# Designing a minibinder for a Synergistes jonesii HTH protein

The binder covers a surface of strands and loops, mixing hydrophobic and polar side chains, on the HTH cro/C1-type domain-containing protein of Synergistes jonesii. It has 68 residues and two helices, with helix 2 lying along that surface. All structures and outcomes here are computed, not measured, and real binding may differ.

Target sequence: MENFGIRLARLRKEKRLRRSDLAEVIGIDTETIARYERGEREPKLSDALTLADMLGVSLDYLAKGDEAQNKGDYFDGKDNICVLTTDIENAVISADTAKESVSVPRALVGKIDVNTPPFSLKITDDSMSSFGVKRGGYLIINPAERVDDFDIILVAYKSKTAIKRFQKMPDGAVRLLSPDGGDIDIPKEYIDDRNVFRIIGKAVLFQYSETIKLDHTF

Starting binder: MRATAEERRERRRALREELERERARLRASGGDPASALEVNRAALAYFLGLVQEPFEEYEEREEKKKKQ

Predicted starting complex, target first:
């Protein structure tokens, strides 16, 4: 069982730091670090925070080890997660950041890579209704998931983004199926060209709230 | 809206620096939910910026061809 002192020593060694390196930054004696590591003394809160920062871990992880709620990733161990909503349509990325988020079940998102986080697209029209994607809902895109045949994807092609259904063709080409039936065949030589074609991510979940209009009479 | 090559490099650097700063803040906070959301925002901005760079590069090249 790894206690605080053993964990402190392990993390320090992983960063290739000497006890004196930690002591210098904190402004304490090197022997005091050795006492922390032997379990003979506990650091005050401010020193523990500095240690956690120098070691690249959360204070919670430094204190609790594997029992920590979050080792530094937002998504680990949660039943629901907040997924940021972005505005990525006909113009590729604007400088405007997402100001909205949606809470979604973690289990439905699939594999998460913290460097390519899942995000959502707010659906503002009915053009994708044949995909089961309705106006007013949120389509969750996960860049970390594998794309299989007939998956719905967010794709960039010739500087335009779109939601398409993916189909792998026998010759290595790709067919992108539009909701309205306007299919696009992408030759194999374009699939490897980062300036022309990029699958941004797989649509893994559609989530919406039903709204009942109370101002209507039929 | 389309960024020049120099603007793209500065944007990428700024977004990467922001991401590393938010990750350090999250670590210092012990996993505070508000800090975790900001890390996610910074990571998404950096990722989507990387997605866009090749297309901005292509468009800049095509515009230069049209002039001469």
């Amino acid at each position: 069982m790894e206690n605080f002192g053993i964990r402190l020593a392990r993390l320090r060694k992983e960063k290739r730091l000497r006890r004196s390196d930690l002591a210098e930054v904190i402004g304490i004696d090197t022997e005091t670090i050795a006492r922390y590591e032997r379990g003979e003394r506990e650091p005050k809160l401010s020193d523990a925070l500095t240690l956690a920062d120098m070691l690249g871990v959360s204070l919670d992880y430094l204190a609790k080890g594997d029992e920590a709620q979050n080792k530094g990733d937002y998504f680990d161990g949660k039943d629901n997660i907040c997924v940021l909503t972005t505005d990525i349509e006909n113009a590729v990325i604007s400088a405007d950041t997402a100001k909205e988020s949606v809470s979604v079940p973690r289990a439905l998102v699939g594999k998460i890579d913290v460097n390519t986080p899942p995000f959502s697209l707010k659906i503002t029209d009915d053009s994708m209704s044949s995909f089961g994607v309705k106006r007013g809902g949120y389509l969750i895109i996960n860049p970390a998931e594998r794309v299989d045949d007939f998956d719905i994807i967010l794709v960039a092609y010739k500087s335009k983004t779109a939601i398409k259904r993916f189909q792998k063709m026998p010759d290595g080409a790709v067919r992108l199926l539009s909701p309205d039936g306007g299919d696009i065949d992408i030759p194999k030589e374009y699939i490897d060209d980062r300036n022309v074609f990029r699958i941004i991510g797989k649509a893994v979940l559609f989530q919406y709230s039903e709204t009942i209009k109370l101002d209507h009479t039929f | 809206m389309r960024a020049t090559a120099e603007e793209r490099r500065e944007r990428r650097r700024a977004l990467r620096e922001e991401l590393e700063r938010e990750r350090a803040r999250l670590r210092a906070s012990g996993g505070d939910p508000a800090s975790a959301l900001e890390v996610n925002r910074a990571a998404l901005a950096y990722f989507l910026g990387l997605v866009q760079e090749p297309f901005e590069e292509y468009e800049e090249r095509e515009e230069k061809k049209k002039k001469q």

Each round mutates the reference, the best design so far. Mutated positions belong to the binder, and their partners are marked as target residues.

## Round 1: M1->Y, F55->H

M1, in the opening loop, has no steady contact. F55, in helix 2, rests against target A156, S159 and N195 through R198. Computationally, the variant binds far less well than the reference.

Y1 stays free, and H55 keeps only target S159. The binder shifts, losing the hydrogen bond from its P54 backbone to target N195. The smaller, more polar ring probably fills this site poorly.

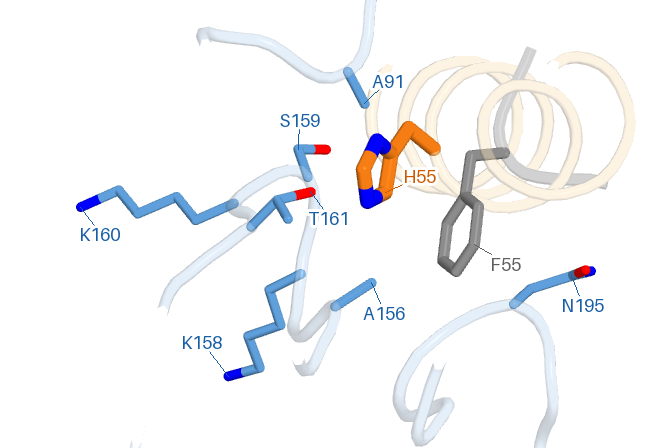
F55->H near target A156, S159 and N195, with the old side chain gray, the new one orange and target residues blue. The close-ups each come from a single predicted structure, whose polar contacts are dashed; some don't hold up in repeat predictions, and the text doesn't count them.

## Round 2: M1->G, R9->K, N40->F

Neither M1 nor R9 (helix 1) holds on to the target, while N40 (helix 2) grazes target L84 and P117. Modelling these mutations suggests poorer binding.

G1 and K9 remain free. F40 meets target F75, V83, L84, P117 and P118, but the binder moves and its F55 leaves target F197. The added packing may come at the expense of fit elsewhere.

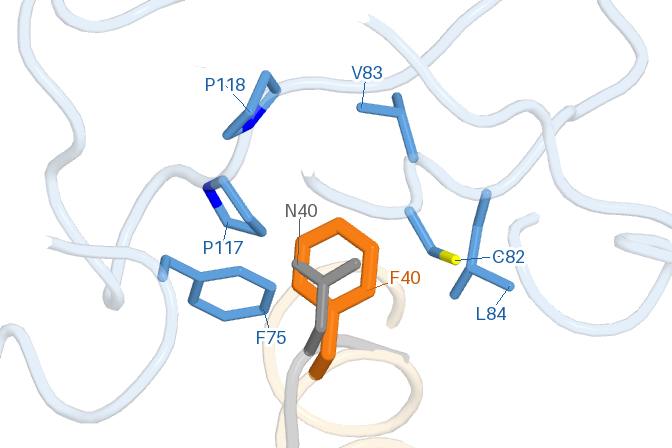
N40->F among target F75, L84, P117 and P118.

## Round 3: G30->S, L37->E

G30 sits in a loop without a partner, and L37 in helix 2 leans on target L84. Predicted binding after these mutations is about the same.

S30 makes no contact and E37 just reaches target Y74. Binder N40 gains target Y74 and F75, and binder Y58 gains target K158, perhaps offsetting the lost leucine. The reference stays.

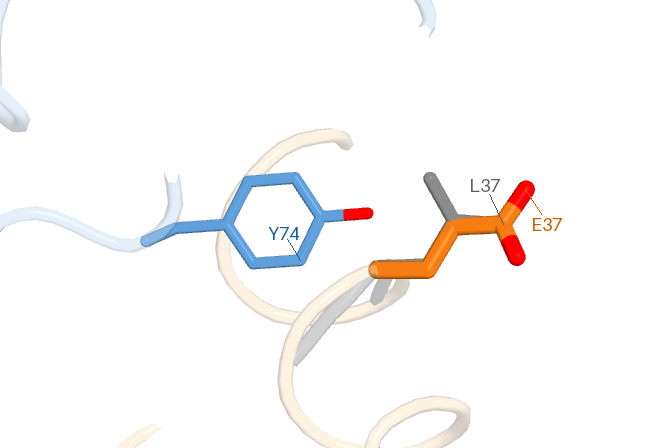
L37->E beside target Y74, with the old binder superimposed on the new pose.

## Round 4: L37->K, L44->A, F47->M

All three lie in helix 2: L37 against target L84, L44 against target F119, and F47 against target T116, P143 and I200. The computed result is a large loss relative to the reference.

The model cannot place this binder reliably. Shrinking L44 and removing the F47 ring plausibly hollow out the hydrophobic center of the interface, though neither is tested alone.

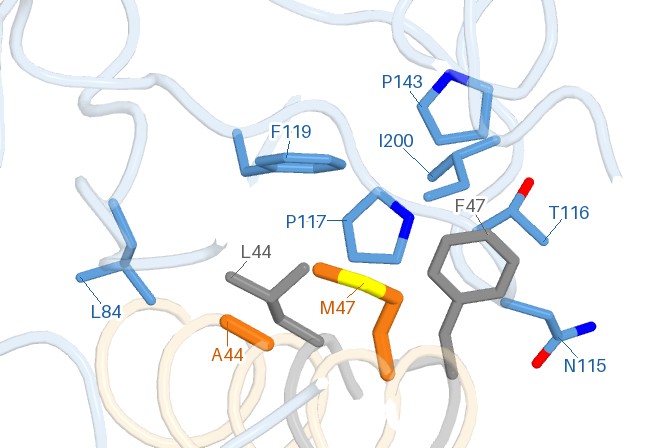
F47->M and L44->A overlaid on the reference pose, near target F119, P143 and I200.

## Round 5: L37->A, F55->Y

L37 contacts target L84, and F55 contacts target A156, S159 and N195 through R198. This pair is predicted to weaken the interaction.

A37 only brushes target F75. Y55 lies on target A156, S159 and T161, away from the N195 stretch, and the binder shifts. A new hydrogen bond from the binder's L50 backbone to target R198 apparently does not make up for the lost packing.

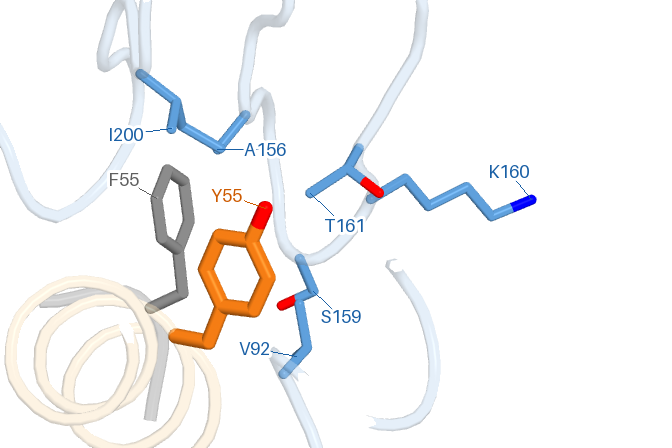
F55->Y near target A156, S159 and T161, with the old binder superimposed on the new pose.

## Round 6: L37->S, F47->I, Q52->T

L37 touches target L84, F47 covers target T116, P143 and I200, and Q52, also in helix 2, touches target V92. In the model, the variant binds much more poorly than the reference.

No dependable placement emerges. Isoleucine may be too short to replace the F47 ring, and the two new β-branched residues could also strain the helix.

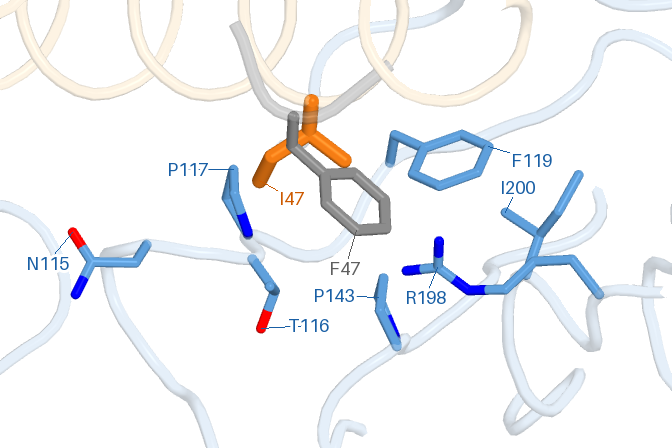
F47->I overlaid on the reference pose, near target T116, P143 and I200.

## Round 7: Q52->L, P54->N, F55->M

Q52 lies against target V92. P54, in helix 2, contacts target R194 and N195, bonding to the latter through its backbone, and F55 spans target A156, S159 and N195 through R198. The calculation suggests better binding, and all three mutations enter the reference.

L52 skims target A91, N54 hydrogen-bonds to target N195 and R198, and M55 settles on target A156, S159 and T161. As the binder shifts, its L48 gains target T86 and I88. Tyrosine reaches the same partners as M55 without a gain, so the asparagine bonds or methionine's flexibility may make the difference.

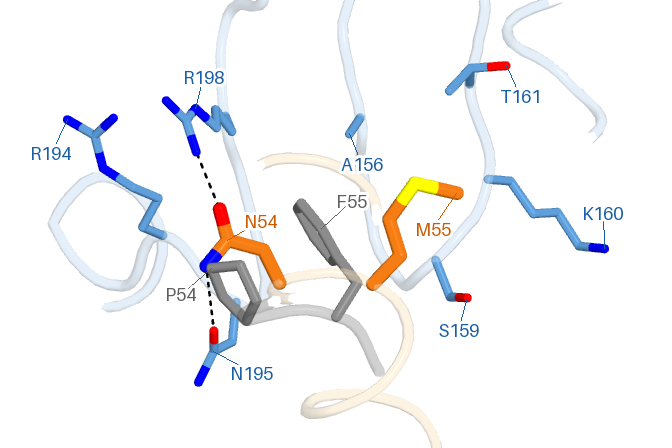
F55->M and P54->N near target S159, T161, N195 and R198.

## Round 8: L44->K, L48->T, L52->M

Along helix 2, L44 sits on target L84, P117 and F119, L48 sits on target T86, I88 and F119, and L52 skims target A91. Expected binding falls sharply.

The binder's position becomes uncertain. A charge at 44 and a small polar residue at 48 are likely poor partners for the hydrophobic patch around target F119.

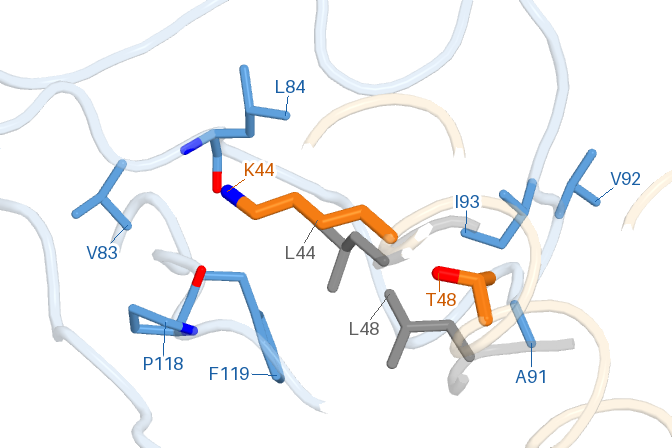
L44->K and L48->T overlaid on the reference pose, near target L84 and F119.

## Round 9: R2->I, R27->V

Neither R2, in the opening loop, nor R27, in helix 1, has a lasting partner. The predicted result is a gain over the reference, and both mutations are kept.

I2 remains free, while V27 finds target L59. Binder L37 meets target L84, and binder E57 hydrogen-bonds to target N195. These modest additions may help, but do not clearly explain the gain.

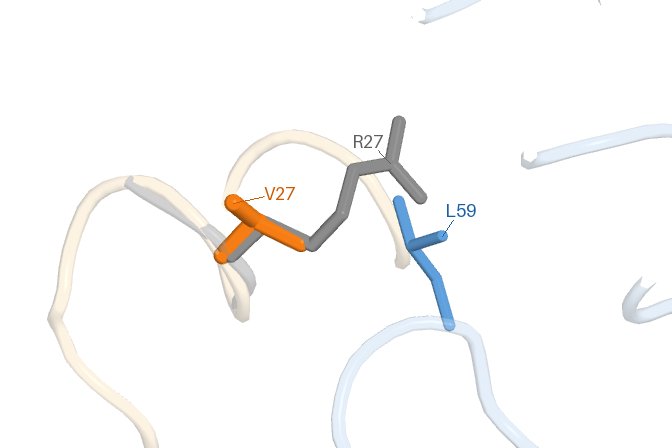
R27->V beside target L59, with the old binder superimposed on the new pose.

## Round 10: R16->D, L44->Y, E59->L

R16 in helix 1 grazes target D53. In helix 2, L44 contacts target P117 and F119, and E59 hydrogen-bonds to target S159. Together the mutations greatly weaken the modelled interaction.

The model settles on no clear arrangement. Tyrosine may be too bulky at 44, although leucine also removes the side-chain bonding at 59, and D16 could repel target D53.

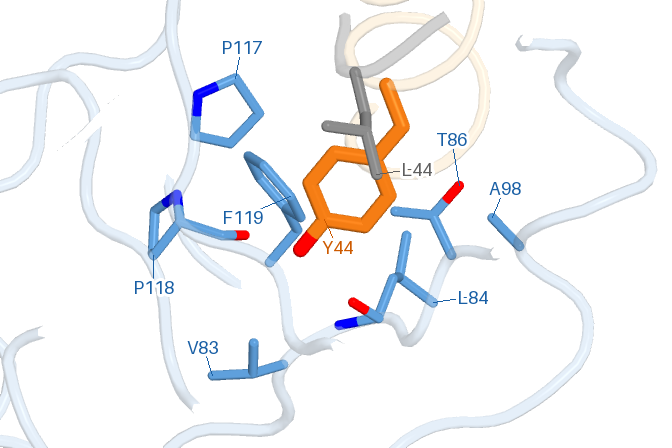
L44->Y overlaid on the reference pose, near target L84, P117 and F119.

## Round 11: L26->Y, N40->Y

L26 in helix 1 lightly touches target N70, and N40 lightly touches target Y74, L84 and P117. Computationally, the variant binds better, and it becomes the reference.

Y26 hydrogen-bonds to the backbone of target G72. Y40 nestles among target Y74, F75, L84 and P117 and bonds to the backbones of target L84 and P118. Phenylalanine, tried in round 2, lacks the hydroxyl for such bonds, which may explain the contrast. Binder V27 loses target L59, so the gain does not need that contact.

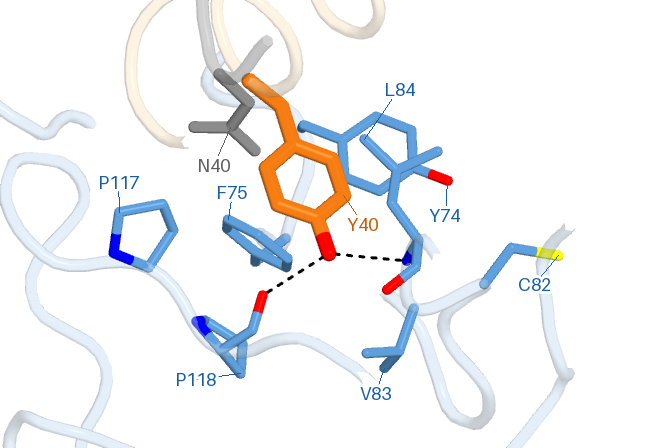
N40->Y among target Y74, F75, L84, P117 and P118.

## Round 12: A45->L, E59->P

In helix 2, A45 brushes target V92 and E59 hydrogen-bonds to target S159. Modelling the pair suggests poorer binding.

L45 reaches target T97. P59 still touches target S159 but loses the hydrogen bond, while binder A43 and Y58 lose target P117 and S159, respectively. Proline may distort the helix here.

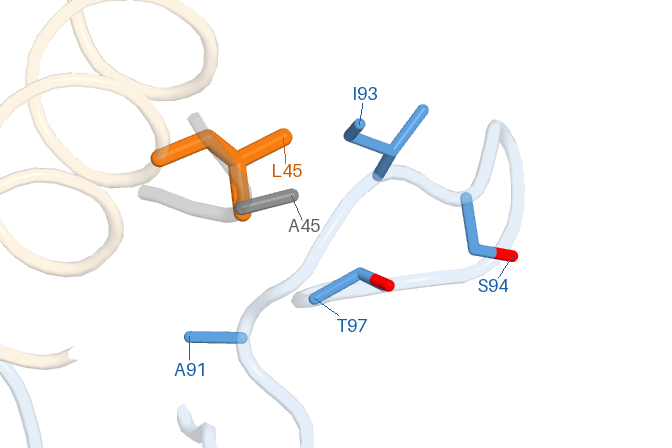
A45->L near target I93 and T97.

## Round 13: Y40->R, L52->A

Y40 contacts target Y74, F75, L84 and P117 and bonds to the target backbone, whereas L52 only grazes target V92. Predicted binding is greatly reduced.

The binder has no reliable placement. Since L52 touches so little, the likelier cause is putting a flexible, charged arginine into the largely hydrophobic site at 40.

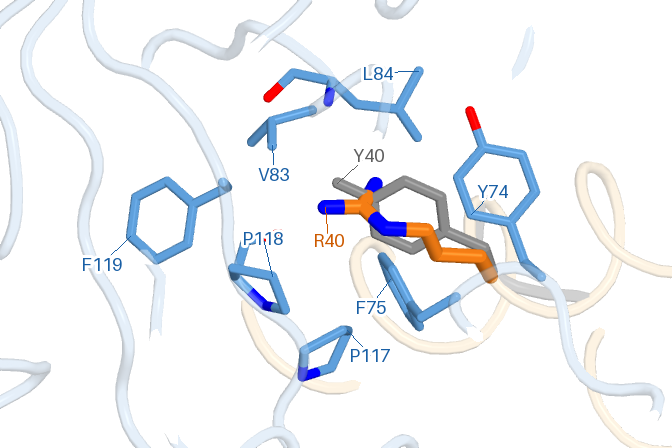
Y40->R overlaid on the reference pose, near target F75, L84 and P117.

## Round 14: Y26->F, V27->E, G49->N

Y26 bonds to the backbone of target G72, V27 is free, and G49 in helix 2 skims target V92. The computed result is rough parity, so the reference stands.

F26 rests on target G72 without the bond, and E27 and N49 have no steady partners. The hydroxyl at 26 seems dispensable, which points toward Y40 as the source of the round 11 gain.

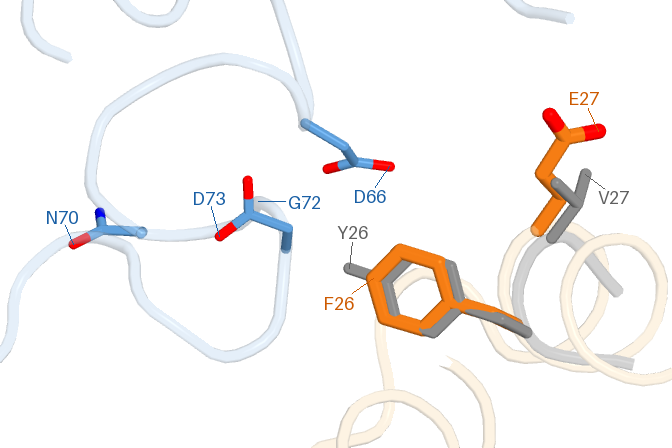
Y26->F and V27->E near target N70, G72 and D73.

## Round 15: Y26->F, L37->R

Y26 bonds to the backbone of target G72, and L37 leans on target Y74. These mutations leave the predicted interaction essentially unchanged, and neither is kept.

F26 brushes target N70 and G72, and R37 retains target Y74, although binder R41 loses its bond to the backbone of target A98. Position 37 tolerates either charge, probably because it lies at the rim.

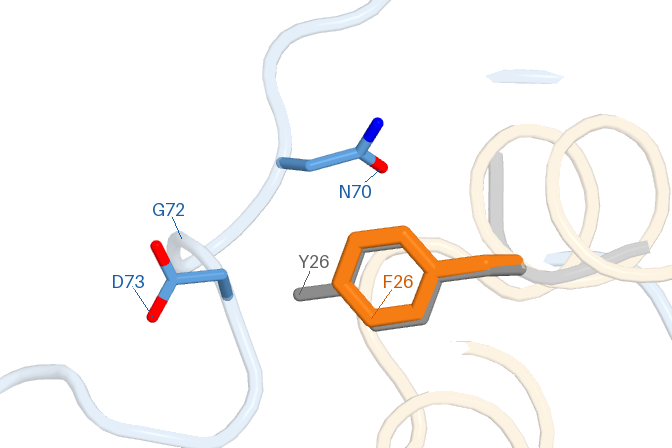
Y26->F near target N70 and G72, with the old binder superimposed on the new pose.

## Round 16: V51->A, L52->M

V51 in helix 2 lies against target R198 and I200, and L52 grazes target V92. In the model, the variant binds far worse than the reference.

A51 keeps both partners, M52 contacts target E89 and V92, and binder E57 loses its bond to target N195. These changes hardly explain so large a drop, though alanine may underfill valine's space.

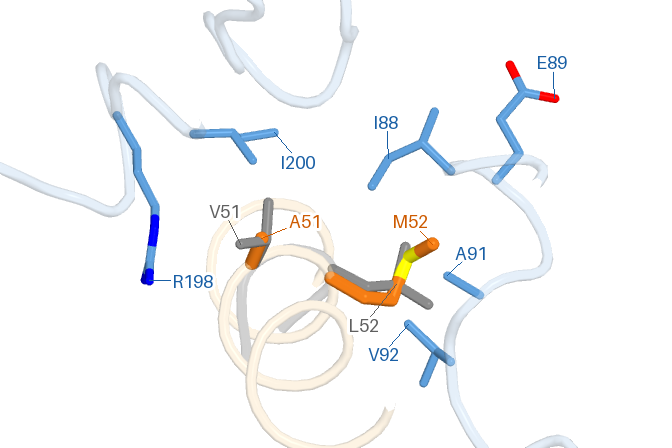
V51->A and L52->M near target E89, V92, R198 and I200.

## Round 17: L44->E, V51->G

L44 sits on target L84, P117 and F119, and V51 on target R198 and I200. The calculation suggests much poorer binding.

No trustworthy complex forms in the model. Glutamate would bury a charge, while glycine removes packing and tends to loosen a helix.

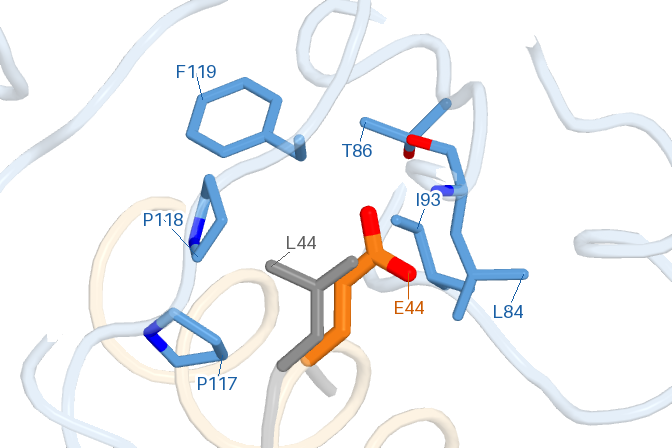
L44->E overlaid on the reference pose, near target L84, P117 and F119.

## The resulting design

The best design comes from round 11 and carries R2->I, L26->Y, R27->V, N40->Y, Q52->L, P54->N and F55->M. Its interface is modelled with confidence, and it is predicted to bind far better than the starting binder.

Final binder: MIATAEERRERRRALREELERERARYVASGGDPASALEVYRAALAYFLGLVLENMEEYEEREEKKKKQ

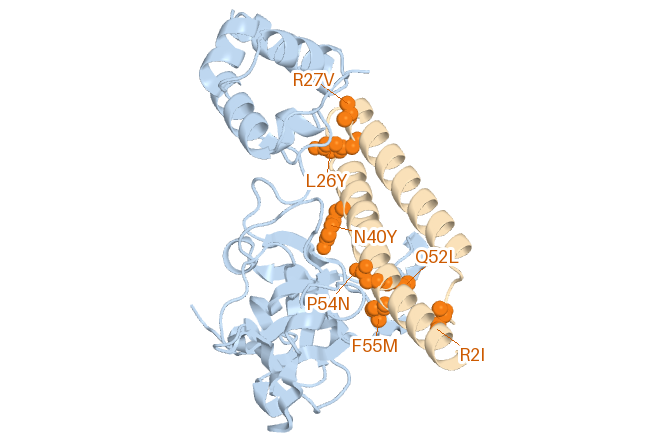
The whole final complex, with the target pale blue, the binder pale orange and side chains changed from the start as orange spheres.

## What the target wants

The predictions favor a hydrophobic stripe along binder helix 2: L44 and L48 around target F119, F47 over target T116, P143 and I200, and V51 against target R198 and I200. Beside it, they favor tyrosine at 40, offering both a ring and a hydrogen-bonding hydroxyl. Farther along, they favor polar N54 by target N195 and R198 and flexible M55 by target A156 and T161, with E59 bonding to target S159. Binder positions 26, 27 and 37 appear more forgiving.

The predictions disfavor charge at 40 or 44, smaller residues in the stripe, tyrosine at 44, histidine or tyrosine at 55, and leucine or proline at 59. Every round combines mutations, so these individual preferences remain inferences.